Side-chain swaps in a minibinder against an archaeal Mut7-C RNAse domain-containing protein

Target, the Mut7-C RNAse domain-containing protein: MNSSTGGKASSERFLADAMLGKLSRWLRFFGYDVEYVDSSVDDDEIIRKCYSSNLILITMDVDLSRRVKGSILLGSFNTDVQLRTLLEKFPISNEWEMTRCPVCNGGLAMKHEVNGDSVPEAVSRKFNEFWVCSACGRVYWKGSHYDRIKKKLAELKEM

Starting minibinder, 63 residues: MTAKELLEEAKKLGYLKNAIKVIEEAIDESSDDKAELIKALEEIDDPDPELWQFVDTVKAYFN

Computed backbone of the complex, before any changes:
């Protein structure tokens, strides 16, 4: 087992079904490895994917949860309640860092410089640390959204 | 530089694809007031990375 991972304590991988798009984006911001499927993916394919790729299903669908061993059945539409459920079962480090792309679930790598065409000029003048998705190429920085994620995580951990 | 001009720049850079309509509506409702635009966008309870990156761009430009 590896000696450390930045910003995330858990190595589990998850799959969130179509009703949980907002939850999946929050979880990715927190560093969880979460695949998201839309409503075009039927239940049999979800089940097959969970077992073949060793993914922990997150769902609000009782019947589906019964068909996937170890799934997480959510009983609330409240995103904070949902997030607290995940954080309690799969804690993350207090030293949180952005490691997952909220758009595509790709890994993020830190860079001190980016191509001038990849971020607005005002941003490139203000920030000197960037996180670039290795899969989709999106660029992130430690702006107010980073502060909001950090605050949200702290609030959820404190109750 | 106006919020509409920043929106057009974001479109050209390619990081805004899905949040354009929401941002356009907020710009129209804020009547060029930077603080009102940021407030309107931050009240949206969805961690949409496109939306949040646009907010940071506005803050970076108008500070």
């Amino acid at each position: 087992m590896n000696s450390s991972t930045g910003g995330k304590a858990s190595s589990e991988r998850f799959l969130a079904d179509a009703m949980l798009g907002k939850l999946s984006r929050w979880l990715r911001f927190f560093g969880y490895d979460v695949e998201y499927v839309d409503s075009s993916v039927d239940d049999d394919e979800i089940i097959r994917k969970c077992y073949s790729s060793n993914l922990i299903l997150i769902t609000m669908d009782v019947d589906l949860s019964r068909r996937v061993k170890g799934s997480i059945l959510l009983g609330s539409f409240n995103t904070d309640v949902q997030l607290r459920t995940l954080l309690e079962k799969f804690p993350i480090s207090n030293e949180w860092e952005m490691t997952r792309c909220p758009v595509c679930n790709g890994g993020l790598a830190m860079k001190h410089e980016v191509n001038g065409d990849s971020v607005p000029e005002a941003v490139s003048r203000k920030f000197n640390e960037f996180w670039v998705c290795s899969a989709c190429g999106r660029v992130y920085w430690k702006g107010s959204h980073y502060d909001r994620i950090k605050k949200k995580l702290a609030e959820l951990k404190e109750m | 530089m106006t919020a509409k001009e920043l929106l057009e720049e974001a479109k050209k850079l390619g990081y805004l694809k899905n949040a354009i309509k929401v941002i356009e509506e907020a710009i129209d409702e804020s009547s060029d007031d930077k603080a009102e635009l940021i407030k309107a966008l931050e009240e949206i309870d969805d961690p949409d990375p496109e939306l949040w990156q646009f907010v940071d761009t506005v803050k970076a430009y108008f500070n």

The site combines a helical face of the target (Lys22, Arg25, Trp26, Phe29), a loop at Pro102 and Val103, a stretch from Asp117 to Lys126, and a segment running from strand to helix between Arg138 and Ile149. The starting binder meets it mainly with helix 4 and the preceding loop, while helix 1 lies near target Pro120.

All structures and outcomes here are computed predictions about the interface, not measurements. Each round makes one or more swaps in the current lead, the best binder design so far.

1. The pair p.Ile44Tyr + p.Gln53Leu appears neutral for predicted binding. Binder loop position 44 only grazes target Arg148 with either side chain. In helix 4, Leu53 still rests against target Tyr140 and Trp141 but cannot make the hydrogen bond that Gln53 offers to the backbone of target Val139. Backbone hydrogen bonds from binder Tyr15 to target Arg138 and from binder Asp45 to target Lys22 also disappear, at no evident net cost. The starting design remains the current lead.

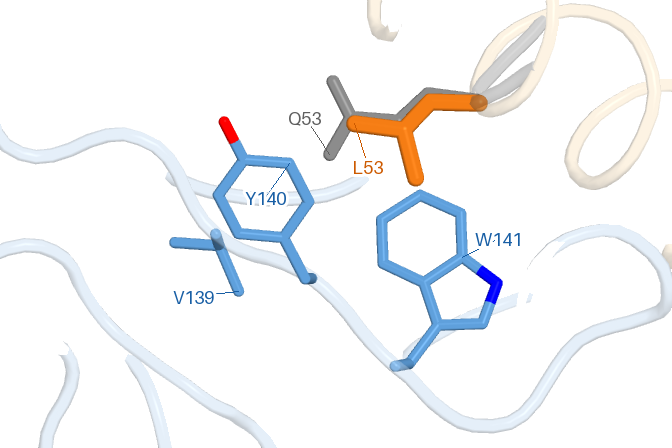
Binder p.Gln53Leu beside target Val139, Tyr140 and Trp141, with the old side chain gray, the new one orange and the target's residues blue. In every panel, a dashed line is a polar contact in that particular model; the text goes by what most predictions agree on, which may be fewer bonds.

2. The predicted affinity conferred by p.Asn63Gln about equals that of the current lead. Asn63, at the binder's C-terminus, brushes target Lys126, and the longer glutamine finds no lasting partner. There seems little to lose at this edge of the interface, and the swap is not kept.

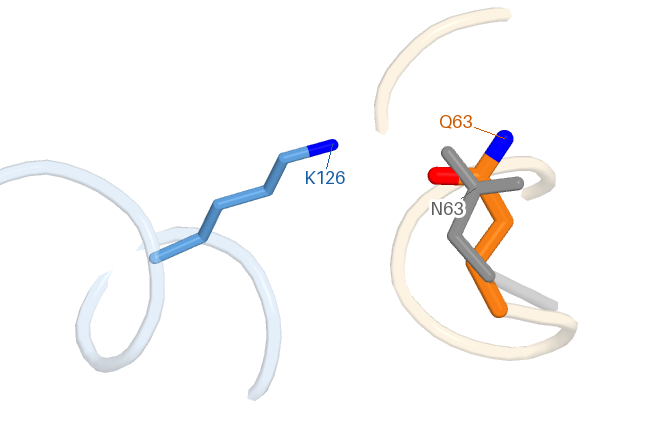
Binder p.Asn63Gln with target Lys126.

3. What p.Gln53Asn produces is tighter predicted binding. The shorter amide in helix 4 keeps the hydrogen bond to the backbone of target Val139 and the contact with Trp141, while target Tyr140 now meets binder Pro49 instead. Binder Leu13 shifts from target Asp117 to Ser118, and binder Tyr15 loses its hold on target Pro120 and Arg138. Making the same bond with a shorter, less flexible side chain may seat the helix better. This variant becomes the current lead.

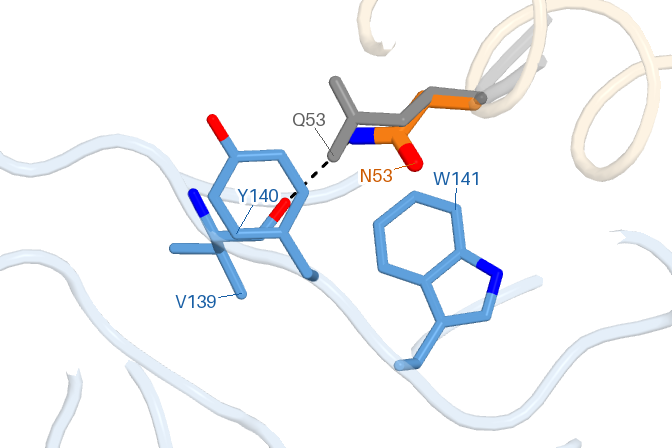
Binder p.Gln53Asn beside target Val139, Tyr140 and Trp141.

4. For modelled binding, p.Asp56Tyr + p.Ala60Pro is very harmful. In the current lead's helix 4, Asp56 hydrogen-bonds to target Trp141 and Ser144 and fits against Gly143, while Ala60 touches target Ala122. The variant cannot be placed reliably on the target. A bulky ring may not fit the polar niche, and proline tends to break a helix, but this round cannot divide the blame. Both swaps are dropped.

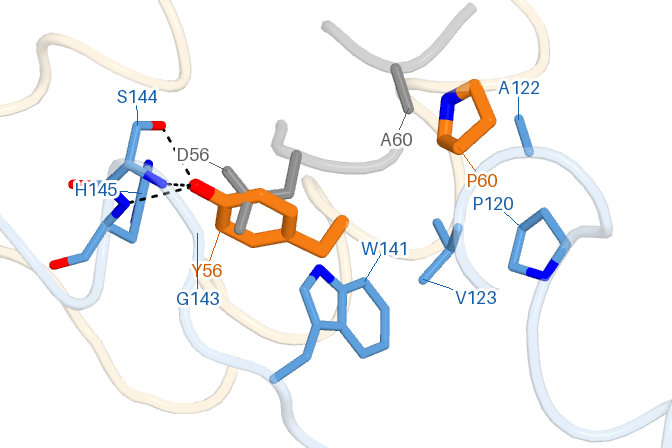
Binder p.Asp56Tyr + p.Ala60Pro among target residues including Ala122, Trp141, Gly143 and Ser144.

5. Variant p.Asn63Gln, now made alongside Asn53, behaves in the prediction as an improved binder. Neither amide holds a steady contact with the target from this terminal position, so the contacts do not explain the gain. The same swap is neutral in round 2, which cautions against reading a general preference into it. The current lead now carries Asn53 and Gln63.

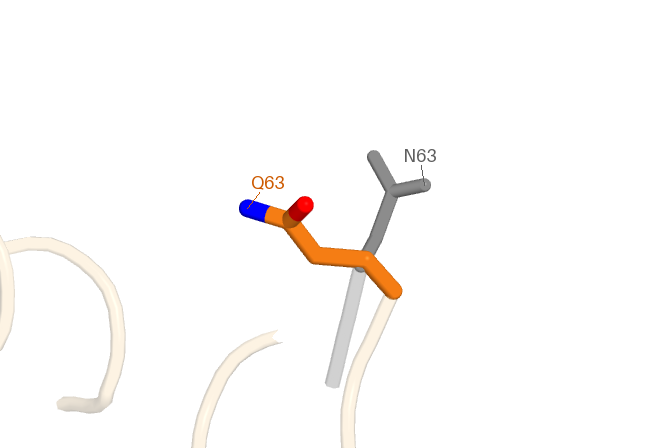
Binder p.Asn63Gln, with no target residue near enough to draw.

6. The takeaway for p.Asp56His is that predicted binding deteriorates sharply. The swap removes the helix 4 carboxylate that bonds to target Trp141 and Ser144, including the Ser144 backbone, and no dependable bound arrangement emerges. This time position 56 is changed alone. The niche likely needs a compact hydrogen-bond acceptor, for which a larger, mostly neutral ring is a poor substitute. Asp56 stays.

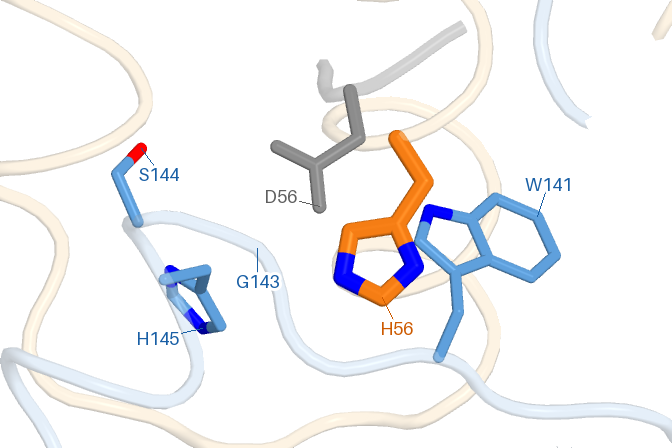
Binder p.Asp56His beside target Trp141, Gly143, Ser144 and His145.

7. The swap p.Glu29Leu appears to compromise predicted binding severely. Glu29, in binder helix 2, has no persistent target contact, yet the leucine variant yields no trustworthy complex. Replacing a charge with a hydrophobic group might disturb the binder's own fold, though the interface contacts offer no explanation. The current lead is unchanged.

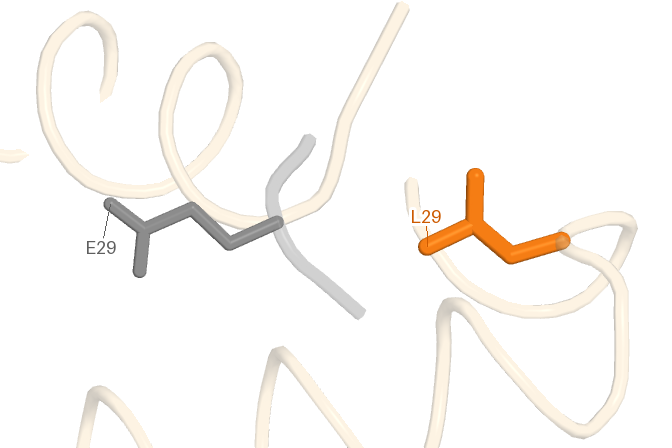
Binder p.Glu29Leu laid onto the earlier design's pose, with no target residue near enough to draw.

8. The computed affinity conferred by p.Ser31Gly + p.Pro49Ala exceeds that of the current lead. Binder loop position 31 has no stable target contact before or after. At the start of helix 4, Ala49 keeps proline's packing against target Phe29, Pro102 and Tyr140 and gives up Val103. A small methyl group may sit more easily in this hydrophobic patch, or glycine may relax its loop, but neither swap is isolated. Both are carried forward.

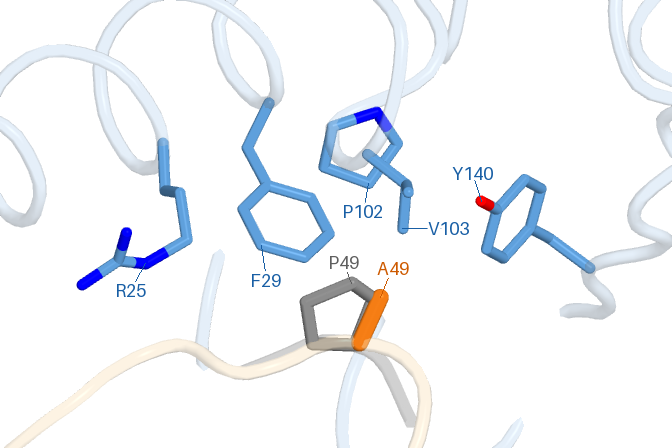
Binder p.Pro49Ala among target Arg25, Phe29, Pro102, Val103 and Tyr140.

9. What p.Glu9Leu + p.Phe62Met produces is essentially unaltered binding in the model. In binder helix 1, Leu9 lies against target Pro120 just as Glu9 does, and position 62 in helix 4 engages the target with neither side chain. Binder Tyr61 picks up a contact with Pro120, without a clear benefit. Neither swap is kept.

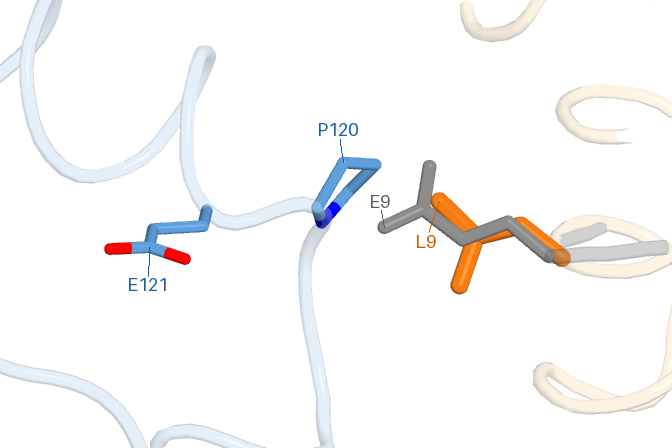
Binder p.Glu9Leu beside target Pro120 and Glu121.

10. For predicted binding, p.Glu29Leu on the updated lead is again very harmful. This time the complex can be modelled, and helix 2 position 29 still has no steady target partner. Elsewhere, binder Leu13 leaves target Ser118 and binder Lys59 loses its hydrogen bond to target Ser144, while binder Asp56 gains packing against that serine. These shifts suggest an indirect effect on how the binder sits. Glu29 stays.

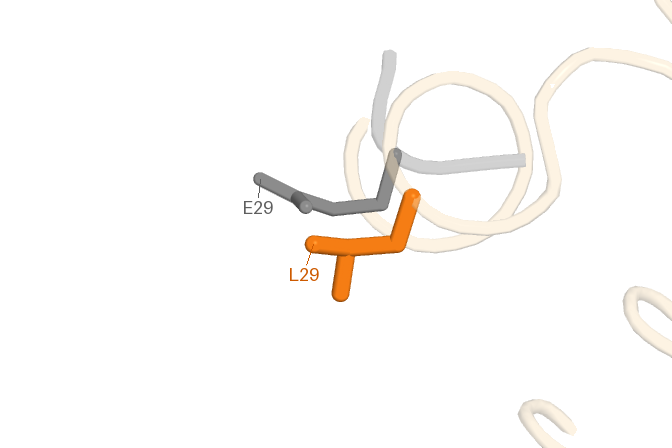
Binder p.Glu29Leu, with no target residue within drawing range.

11. Variant p.Glu9Leu behaves in the prediction as a binder equivalent to the current lead. Made alone, this helix 1 swap preserves the contact with target Pro120 and changes no others. The proline ring is probably served as well by glutamate's methylene groups as by leucine, so extra hydrophobicity adds little. The swap is set aside.

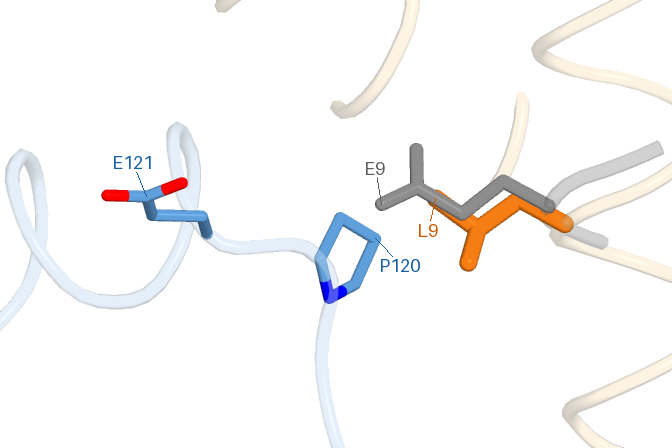
Binder p.Glu9Leu with target Pro120 and Glu121.

12. The takeaway for p.Ile20Leu + p.Glu29Leu is that modelled binding deteriorates greatly. Both positions lie in binder helix 2 without a lasting target contact, and the variant's placement on the target is uncertain. Since Leu29 is damaging by itself, this round says little about Leu20. The pair is discarded.

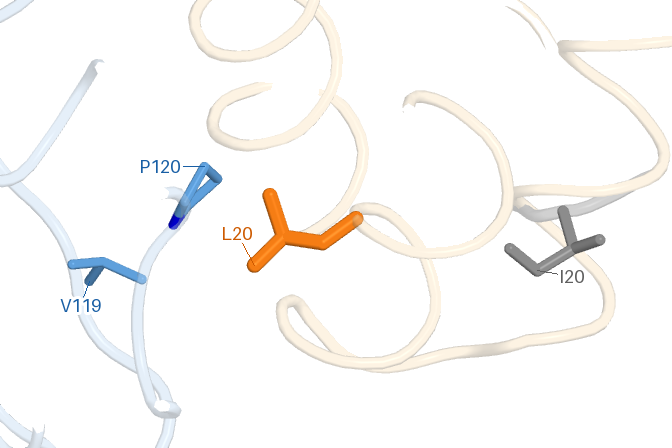
Binder p.Ile20Leu laid onto the earlier design's pose, near target Val119 and Pro120.

13. The swap p.Lys17Pro appears neutral for predicted binding. Neither residue makes a steady contact with the target. Position 17 is at the start of binder helix 2, where proline is often tolerated because the backbone NH it lacks is not needed for a helical hydrogen bond. That may explain the lack of a penalty. The current lead keeps Lys17.

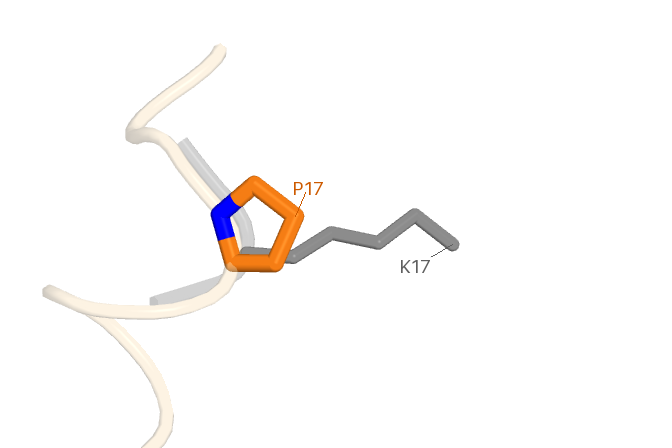
Binder p.Lys17Pro, with no target residue close enough to show.

14. The predicted affinity conferred by p.Ile20Leu alone trails that of the current lead by a wide margin. Neither isomer holds on to the target from helix 2. The variant even adds packing between binder Leu13 and target Asp117 and a backbone hydrogen bond between binder Glu42 and target Arg148, so the contacts do not account for the loss. Isoleucine's branching may matter for packing within the binder. Ile20 stays.

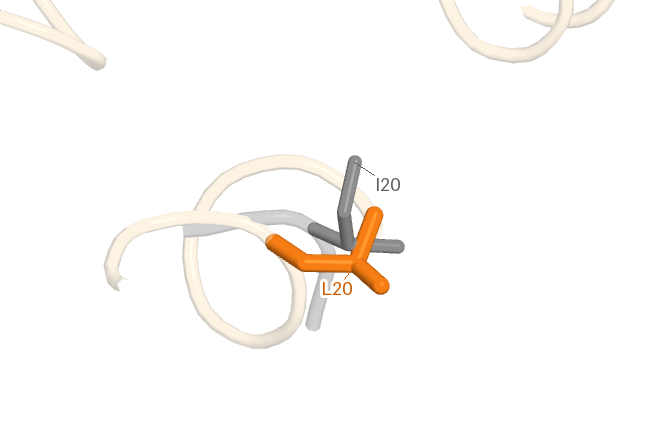
Binder p.Ile20Leu, with no target residue near enough to draw.

15. What p.Glu9Leu + p.Ala35Glu produces is about the same predicted binding. Leu9 once more takes over glutamate's contact with target Pro120. Position 35, in binder helix 3, has no regular target partner as alanine or glutamate, so the added charge seems to have nothing there to act on. Neither swap is adopted.

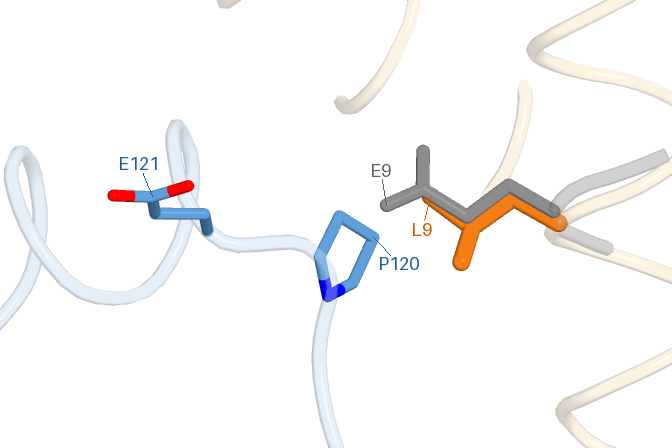
Binder p.Glu9Leu next to target Pro120 and Glu121.

16. For computed binding, p.Leu13Phe is strongly harmful. Leu13 in binder helix 1 rests on target Ser118 and Pro120, and phenylalanine extends this to Asp117 and Val119. Binder Glu42 also gains a backbone hydrogen bond to target Arg148. Touching more of the target does not guarantee a better fit: the rigid ring may crowd this loop or displace helix 1, although the contacts alone do not show why it fares badly. Leu13 stays.

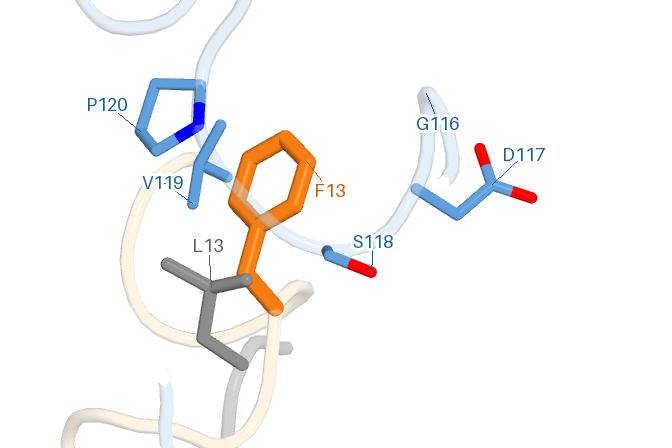
Binder p.Leu13Phe along target Gly116, Asp117, Ser118, Val119 and Pro120.

17. Variant p.Leu16Val + p.Asp56Glu behaves in the prediction as a heavily compromised binder. In the loop after helix 1, Val16 loses leucine's light touch on target Val103 and Arg138. In helix 4, Glu56 still lies against target Trp141 and Gly143 and bonds to Ser144, but lacks the hydrogen bonds that Asp56 makes to Trp141, His145 and the Ser144 backbone. Binder Leu13 and Pro47 lose target Pro120 and Lys22 respectively, while binder Glu42 gains a backbone bond to target Arg148. The extra methylene plausibly pushes the carboxylate out of position, though Val16 may share the blame. Neither swap is kept.

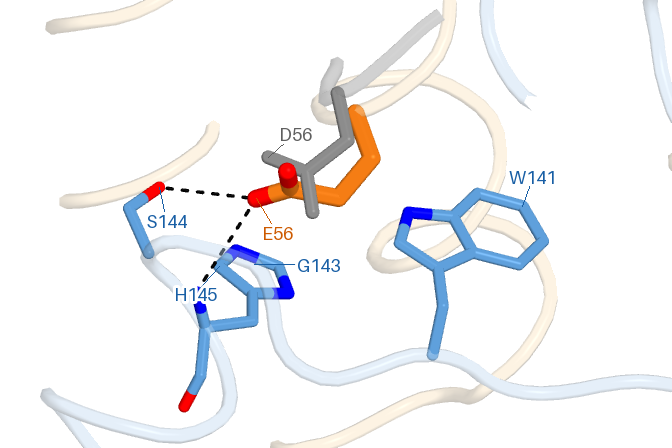
Binder p.Asp56Glu beside target Trp141, Gly143, Ser144 and His145.

The best design overall is the lead from round 8, p.Ser31Gly + p.Pro49Ala + p.Gln53Asn + p.Asn63Gln. It is predicted to bind far better than the start, and its interface is modelled with confidence.

Final sequence: MTAKELLEEAKKLGYLKNAIKVIEEAIDESGDDKAELIKALEEIDDPDAELWNFVDTVKAYFQ

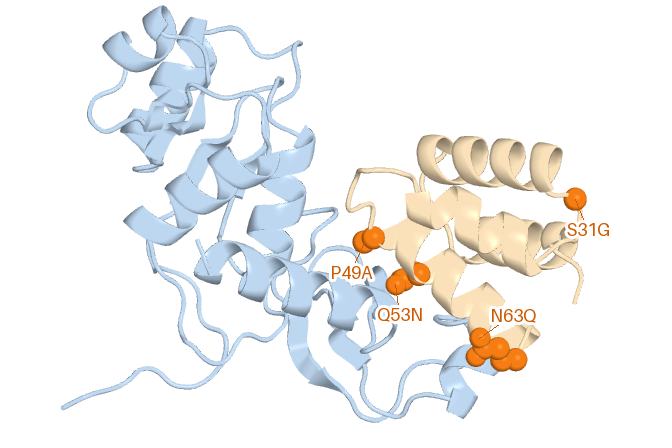
The whole final complex, with the target pale blue, the binder pale orange and the side chains that differ from the start as orange spheres.

Against this target, the predictions favor an interface carried by binder helix 4 and the loop before it. In that loop, Asp45 and Asp46 form salt bridges with target Lys22 and Arg25, and Pro47 lies against those residues and target Trp26 and Phe29. Binder Glu50 pairs with target Arg138, and the large ring of binder Trp52 sits among target Trp26, Phe29, His145, Arg148 and Ile149. Further along, binder Thr57 meets target Pro120, binder Lys59 bonds to target Ser144, and binder Ala60 and Tyr61 cover target Ala122. None of these positions is varied alone, so their roles rest on the modelled contacts.

Among the tested binder positions, the predictions favor compact side chains. Aspartate suits position 56, where it bonds to target Trp141, Ser144 and His145, and asparagine suits 53, where it reaches the backbone of target Val139. Alanine at 49 is favored together with glycine at 31. Leucine is preferred to phenylalanine at 13, position 9 accepts glutamate or leucine, and glutamine at 63 helps in one background for no visible reason.

The swaps to avoid are larger residues at binder position 56, phenylalanine at 13 and, on general grounds, proline at 60 within helix 4. The predictions also favor keeping binder Ile20 and Glu29: neither has a steady target contact, yet leucine at either position greatly weakens predicted binding.